Mutating a nanobody against a BppU N-terminal domain-containing protein

Target, from Sphingobium jiangsuense: MRTERMDIRVYRNADYCEDWQLNDNIGAPIDLTGCTLDLKIRANAGQGSIVAAATIDLHDPENGIFTVTIDGASLSSVAGAGEIIRLAYDLRVTYPDGIQAIPVAGHIILTPGVTY

Starting nanobody: QVQLQESGGGVVGPGGSLRLACAFSGRTAKSFTIAWFRQTPGEERDFVAAISGSGLITSYGDFVEGRFTITRDNAKNTVNLQMNFLKPEDTADYYCAAARYVYIGLGFDYWGQGTQVTVSS

Computed backbone of the complex, before any changes:
Amino acid sequence: MRTERMDIRVYRNADYCEDWQLNDNIGAPIDLTGCTLDLKIRANAGQGSIVAAATIDLHDPENGIFTVTIDGASLSSVAGAGEIIRLAYDLRVTYPDGIQAIPVAGHIILTPGVTY
Amino acid sequence: QVQLQESGGGVVGPGGSLRLACAFSGRTAKSFTIAWFRQTPGEERDFVAAISGSGLITSYGDFVEGRFTITRDNAKNTVNLQMNFLKPEDTADYYCAAARYVYIGLGFDYWGQGTQVTVSS
């Protein structure tokens, strides 16, 4: 499975929430039945403490469809509130047989808000 | 039920710019991911760019190299592709496509009819 590179813009004063679908390299939805999905956010890939984790609702596993939610409040401790901050993230899928894959990786582009 | 119509194609010299628009309509189309693909005769479609329904996720094909920008205006029901520093190899039919989800991998459910971009020396 090829890792896709996607950056997600998240405002400090708002939540990110969208439905995602995993497909294979020929466009067929991937059956995620019995899988565990994790999305963690760190200051740098492979280093440091977990800054936050997304909430993932695998509500249609047979069609590879799930909701990814990143609460703005979970990122409130990140320094540099007036700056655009890049945080590393990836999505890890753990299959029922224990094999793990990273279908998506990239950065959270943490963007200052105005209304707070 | 999503309907898509491309516009803004044309002929331009190398180094020039064009702005493509994808007009979308239909129930819940504002929540859909909109993408641009391009195709030259005899070849498979190449991914150009995508923008999620929220506008918070954008992605680009490697060949774009920072030259194109995808934006979304849900008030006008459009997605735009600003294409700068155009090269002859950018000559293709450009198609917009729509999917209900943030798509990882390939697979879009709705397609427009296409608009031709020609970059001639």

The site is a group of target strands, chiefly D7 to R9 and E18 to N23, with neighbouring loops. The binder meets it through its CDR2 loop (positions 52 to 59 here) and CDR3 loop (101 to 107). Numbering is sequential along each chain, not by an antibody scheme. Nothing here is measured: structures and binding effects are all computational predictions. Each candidate is made from, and compared with, the incumbent, the best design so far. Mutated residues always belong to the binder, and their contact partners to the target.

Problem: Binder Y101 lies against target D19, W20, Q21 and I65, while G105 grazes E4, N23 and D24. Evaluate Y101W with G105F: better predicted binder, worse, or equivalent?

Solution: A worse predicted binder, with no reliable placement on the target. Either bulky ring could be responsible.

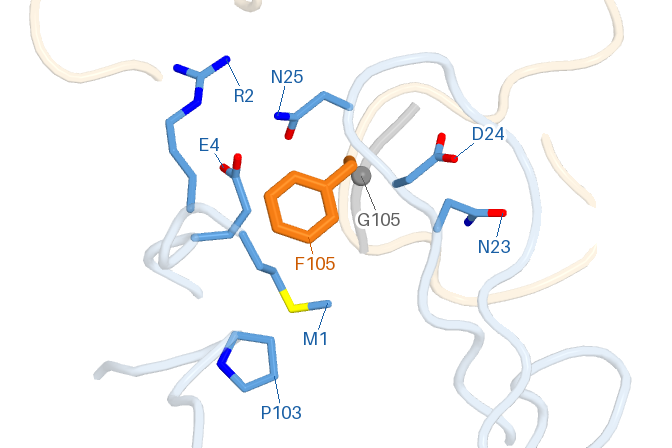
G105F near target E4, N23 and D24, with the old side chain gray, the new one orange and target residues blue. Throughout, dashed lines are the polar contacts of just the one model drawn; some don't hold up in repeat predictions, and the text doesn't count them.

Problem: Binder S52 hydrogen-bonds to target E18, and Y101 covers D19 to Q21 and I65. In the model, do S52L and Y101E tighten or loosen the complex?

Solution: They loosen the modelled complex greatly, leaving no dependable pose. Leucine has no hydroxyl for E18, and glutamate may be repelled by D19.

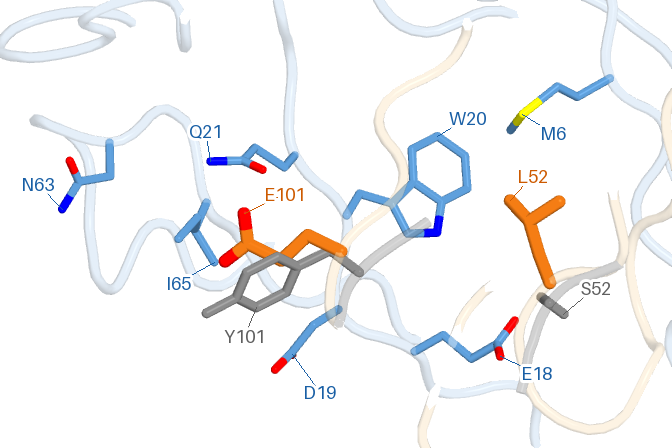
Y101E and S52L, designs superimposed, with target E18, D19 and W20.

Problem: Beside Y101, binder V102 touches target M6, E18 and W20 and pairs its backbone with D19 and Q21. Good or bad for predicted binding: Y101P with V102G?

Solution: Very bad, by prediction, and the pose is uncertain. Proline and glycine both make poor strand residues, so the backbone pairing probably suffers along with the packing.

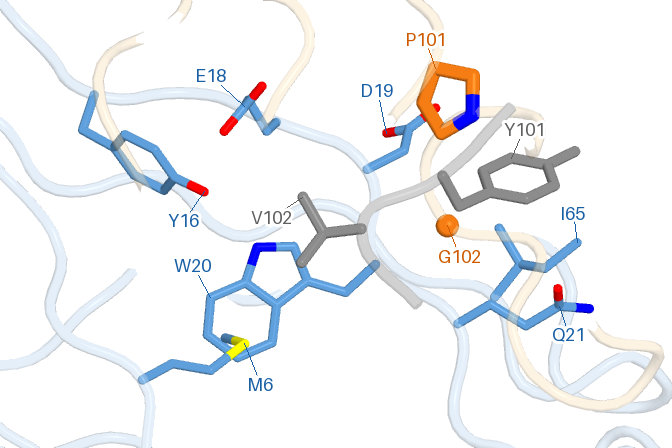
V102G and Y101P, designs superimposed, with target M6, D19, W20 and Q21.

Problem: Binder I57 rests on target M6, I8, Y16 and W20. Evaluate I57V: is the predicted binder better, worse, or equivalent?

Solution: Far better in the prediction, and it becomes the incumbent. Valine keeps M6, I8 and Y16 but leaves W20. Binder S59 gains a hydrogen bond to the target R5 backbone, while binder I104 loses one to N23. Being one carbon smaller may let CDR2 settle against the target's strand.

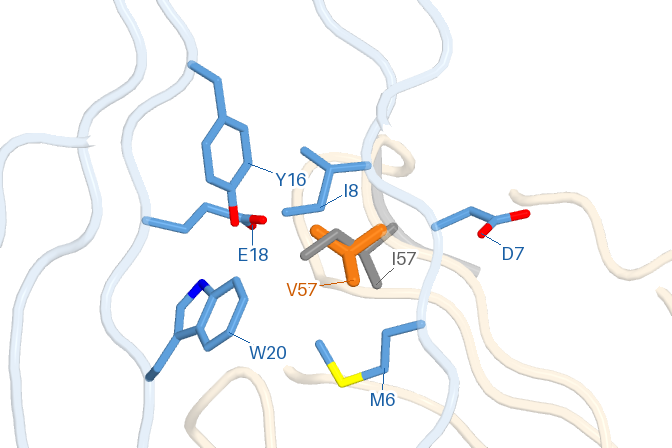
I57V among target M6, I8, Y16 and W20.

Problem: Binder L56 pairs its backbone with target R9 and touches R9 and Y16; Y101 still covers D19 to Q21 and I65. Do L56T and Y101D tighten or loosen the modelled complex?

Solution: They loosen it greatly, and the model finds no convincing pose. An acid replacing the ring beside D19 is a plausible cause, though it is not isolated.

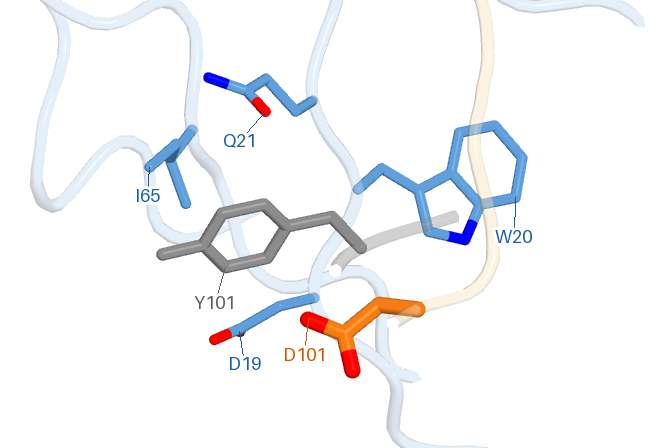
Y101D beside target D19, W20, Q21 and I65.

Problem: Binder S52 bonds to target E18, and T58 pairs its backbone with D7. Good or bad for computed binding: S52R with T58S?

Solution: Very bad for computed binding, with no trustworthy placement. Arginine complements E18 in charge but may be too long for the serine's space.

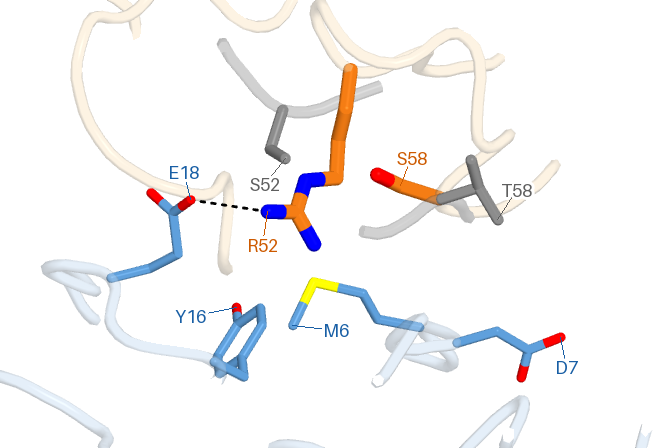
S52R and T58S with target D7 and E18.

Problem: Evaluate S52D alone, replacing the hydroxyl that bonds to target E18: better predicted binder, worse, or equivalent?

Solution: A far worse predicted binder, again without a secure pose. This mutation suffices on its own, probably because it turns a hydrogen-bond donor into a charge that repels E18.

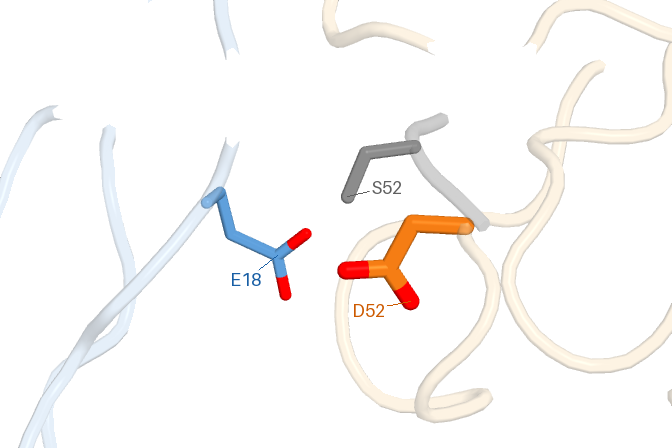
S52D beside target E18.

Problem: Binder T28, in CDR1, has no lasting target contact, and L106 only brushes target N23, D24, N25 and G27. In the model, do T28G and L106H tighten or loosen the complex?

Solution: They tighten the modelled complex, and both carry forward. G28 stays out of contact, while H106 packs against N25. Binder I104 regains its bond to N23, but V102 leaves M6 and Y103 loses a bond to Q21. Histidine may suit this polar loop better, although the credit cannot be divided.

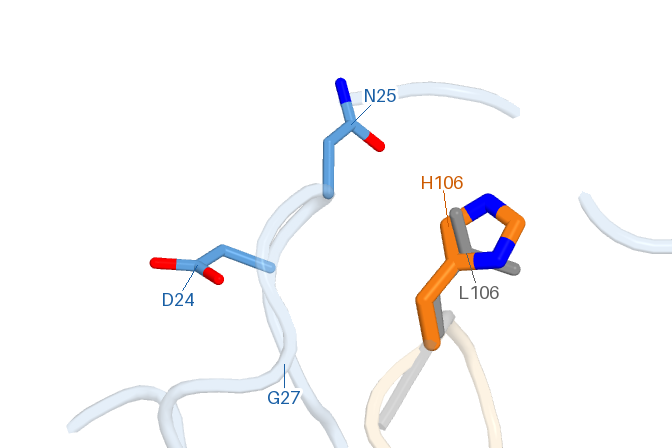
L106H near target D24, N25 and G27.

Problem: Binder Y103 touches and hydrogen-bonds to target N23, and G107 skims G27. Good or bad for predicted binding: Y103Q with G107N?

Solution: Very good, by prediction, making this the incumbent. Q103 and N107 each hydrogen-bond to both Q21 and N23, and N107 also lies against N23 and G27, while binder H106 leaves N25. Amides both donate and accept hydrogen bonds, which likely makes them good partners for the target's own amides.

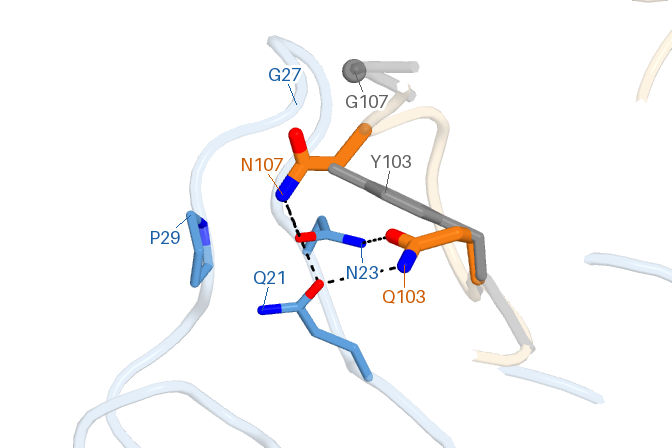
Y103Q and G107N with target Q21, N23 and G27.

Problem: Binder S54 touches target E18 and bonds to it through side chain and backbone; S59 rests on M6. Evaluate S54D with S59T: better, worse, or equivalent in the model?

Solution: Far worse in the model. D54 puts a negative charge next to E18, binder S52 and V102 lose their E18 contacts, and T59 only grazes E4, R5 and M6. Repulsion probably breaks up the network around the glutamate.

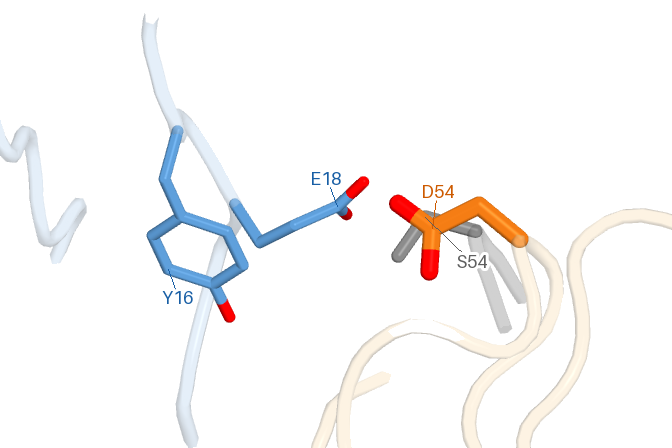
S54D near target Y16 and E18.

Problem: Binder S52 bonds to target E18, while V102 touches E18 and W20 and pairs with D19 and Q21. Do S52Y and V102W tighten or loosen the computed complex?

Solution: They loosen the computed complex greatly. Y52 lies on M6, and W102 keeps the pairing, adds M6 and Y16, and bonds to E18. Yet both serine positions lose their hold on E18, suggesting that the rings crowd out better interactions than they add.

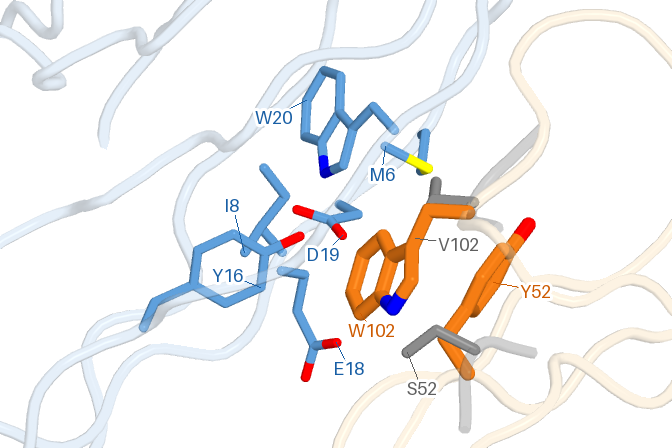
V102W and S52Y with target M6, Y16, E18 and W20.

Problem: Binder V57 sits on target M6, I8 and Y16, and Y101 on D19 to Q21 and I65. Good or bad for predicted binding: V57I with Y101D?

Solution: Very bad for predicted binding, and the nanobody docks differently. I57 now meets target M6, W20 and V104, while D101 forms a salt bridge with R9 close to the like-charged D7. Since the starting design accommodates isoleucine, losing the tyrosine is the likelier cause of the move.

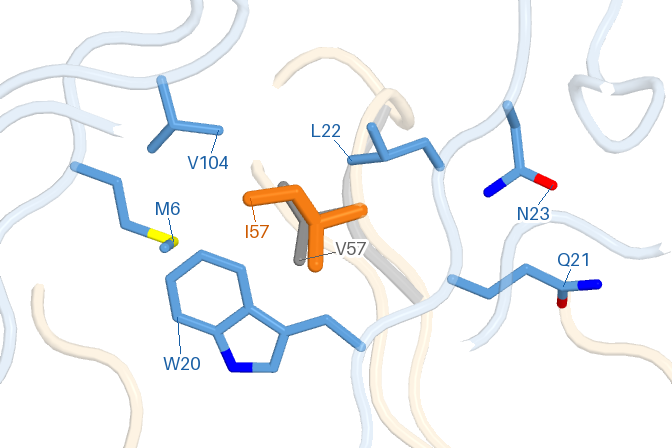
V57I, designs superimposed, with target M6, W20 and V104.

Problem: Binder L56 touches target R9 and Y16; its backbone pairs with R9, and that of T58 with D7. Evaluate L56Y with T58H: better predicted binder, worse, or equivalent?

Solution: A far worse predicted binder. Y56 touches Y16 and E18 and bonds to the D15 backbone, while H58 meets M6, I8 and Y16. The pairing with R9 and D7 slips one residue, to binder V57 and S59, and S54 loses E18. That shift probably outweighs the new contacts.

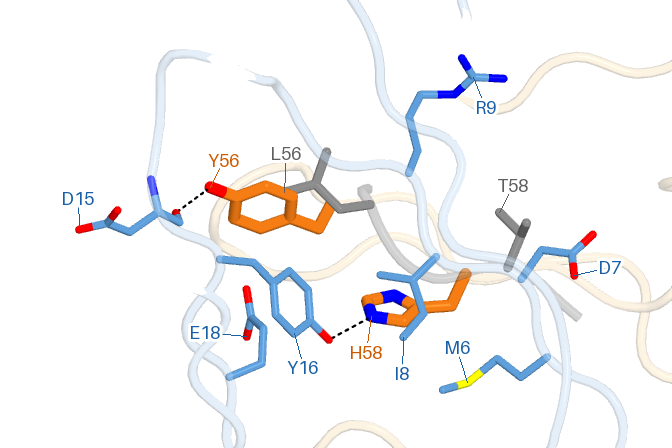
L56Y and T58H with target I8, D15, Y16 and E18.

Problem: Binder L56 lies on target R9 and Y16, and G105 hardly reaches E4, N23 and D24. In the model, do L56Q and G105R tighten or loosen the complex?

Solution: Neither; the modelled binding is about the same, so the incumbent stays. Q56 keeps the R9 pairing and Y16. R105 spreads over target M1, E4, N23, D24 and P103 and bonds to the R2 and N23 backbones, while binder N107 trades its Q21 bond for one to G27. The contacts do not explain the lack of gain.

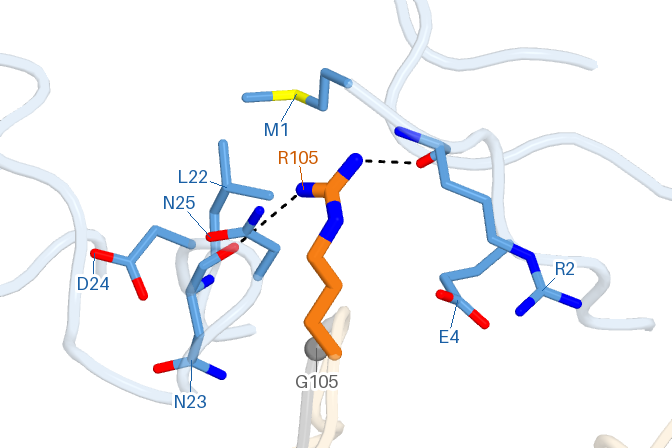
G105R near target M1, R2, E4, N23 and D24.

Problem: Binder S54 bonds to target E18, and L56 touches R9 and Y16. Good or bad for computed binding: S54T with L56S?

Solution: Neither; computed binding hardly changes. Threonine retains the hydroxyl and the E18 contacts, and binder G53 adds a backbone bond to E18. S56 still pairs with R9 and touches Y16, suggesting that the backbone matters more here than leucine's bulk.

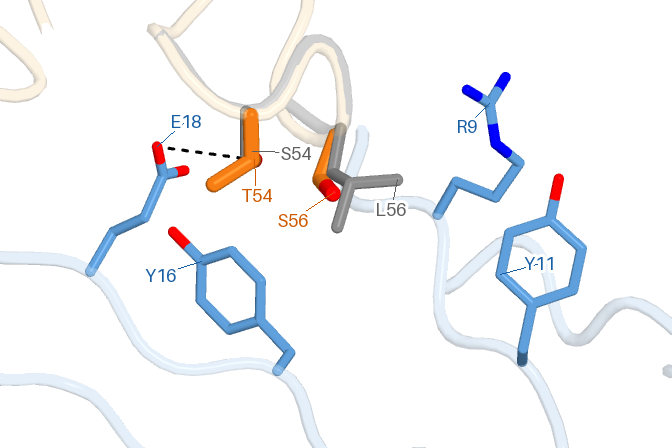
L56S and S54T with target R9, Y16 and E18.

Problem: Binder S52 donates a hydrogen bond to target E18, and T58 pairs with D7. Evaluate S52R with T58Y: better, worse, or equivalent in the prediction?

Solution: Worse in the prediction. R52 forms a salt bridge with E18, and Y58 keeps its pairing and leans on D7. However, binder S54 loses its packing and backbone bond to E18, and L56 leaves Y16, so the bridge seems to come at its neighbours' expense.

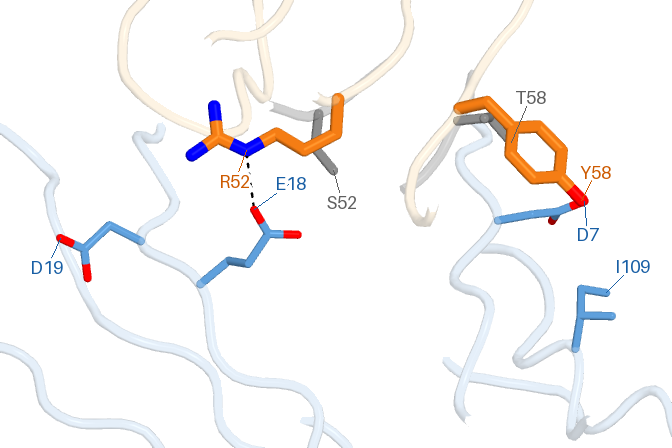
T58Y and S52R with target D7 and E18.

Problem: Binder S54 holds target E18, and L56 rests on R9 and Y16. Do S54T and L56R tighten or loosen the modelled complex?

Solution: Neither; the modelled complex is about as tight. T54 preserves the E18 bonds, and binder G53 adds one. R56 keeps its backbone pairing and touches R9, Y11 and Y16, which may offset its like charge beside R9.

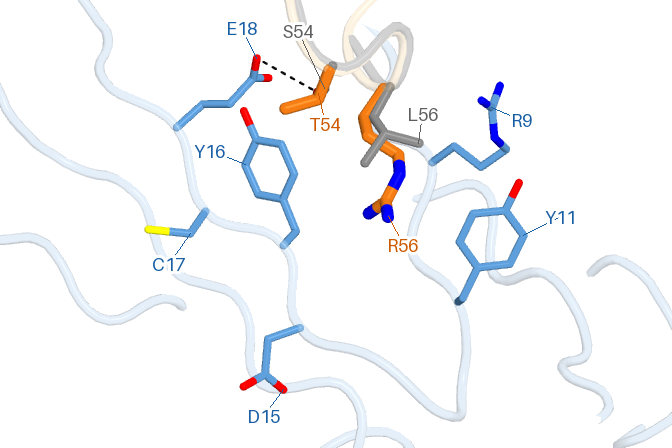
L56R and S54T with target R9, Y11, Y16 and E18.

Problem: Binder S52 bonds to target E18, and L56 pairs with R9 while touching R9 and Y16. Good or bad for predicted binding: S52L with L56W?

Solution: Very bad for predicted binding. W56 keeps the pairing and meets Y11 and Y16, but L52 touches E18 without bonding. Binder S54 and V102 stop packing against E18, and N107 loses its Q21 bond. The missing hydroxyl is a likely contributor, though tryptophan may share the cost.

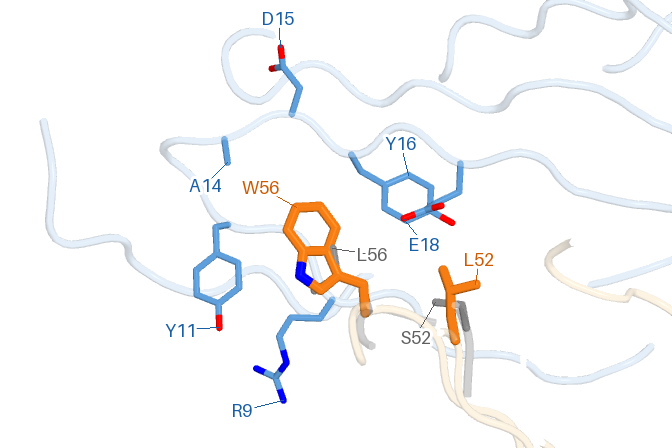
L56W and S52L with target Y11, Y16 and E18.

The best design overall carries T28G, I57V, Y103Q, L106H and G107N. It is predicted to bind far better than the start, with a confidently modelled interface that includes a salt bridge from framework D62 to target R2.

Final nanobody: QVQLQESGGGVVGPGGSLRLACAFSGRGAKSFTIAWFRQTPGEERDFVAAISGSGLVTSYGDFVEGRFTITRDNAKNTVNLQMNFLKPEDTADYYCAAARYVQIGHNFDYWGQGTQVTVSS

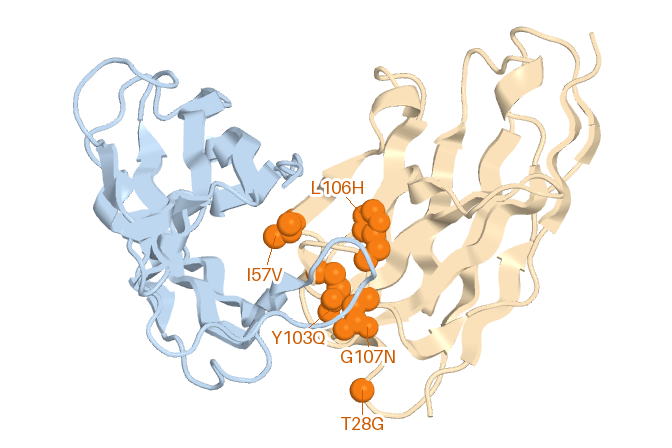
The final complex, with the target pale blue, the binder pale orange and side chains that differ from the start as orange spheres.

The predictions favor a binder that pairs backbones on both sides of the site: binder 56 and 58 with target R9 and D7, and binder 102 and 104 with target D19, Q21 and N23. At target E18 they favor small hydroxyls, serine at binder 52 and serine or threonine at 54. Valine suits binder 57, against target M6, I8 and Y16, and the amide pair Q103 and N107 suits target Q21 and N23. Binder Y101, V102 and I104 supply the packing around target W20, and every candidate replacing Y101 fares worse, though always with a second mutation. Position 56 accepts glutamine, serine or arginine in the combinations tried.

The predictions disfavor acids near target E18 and D19, bulk at binder 52, and large rings that add contacts while disturbing the E18 hydrogen bonds or the strand pairing.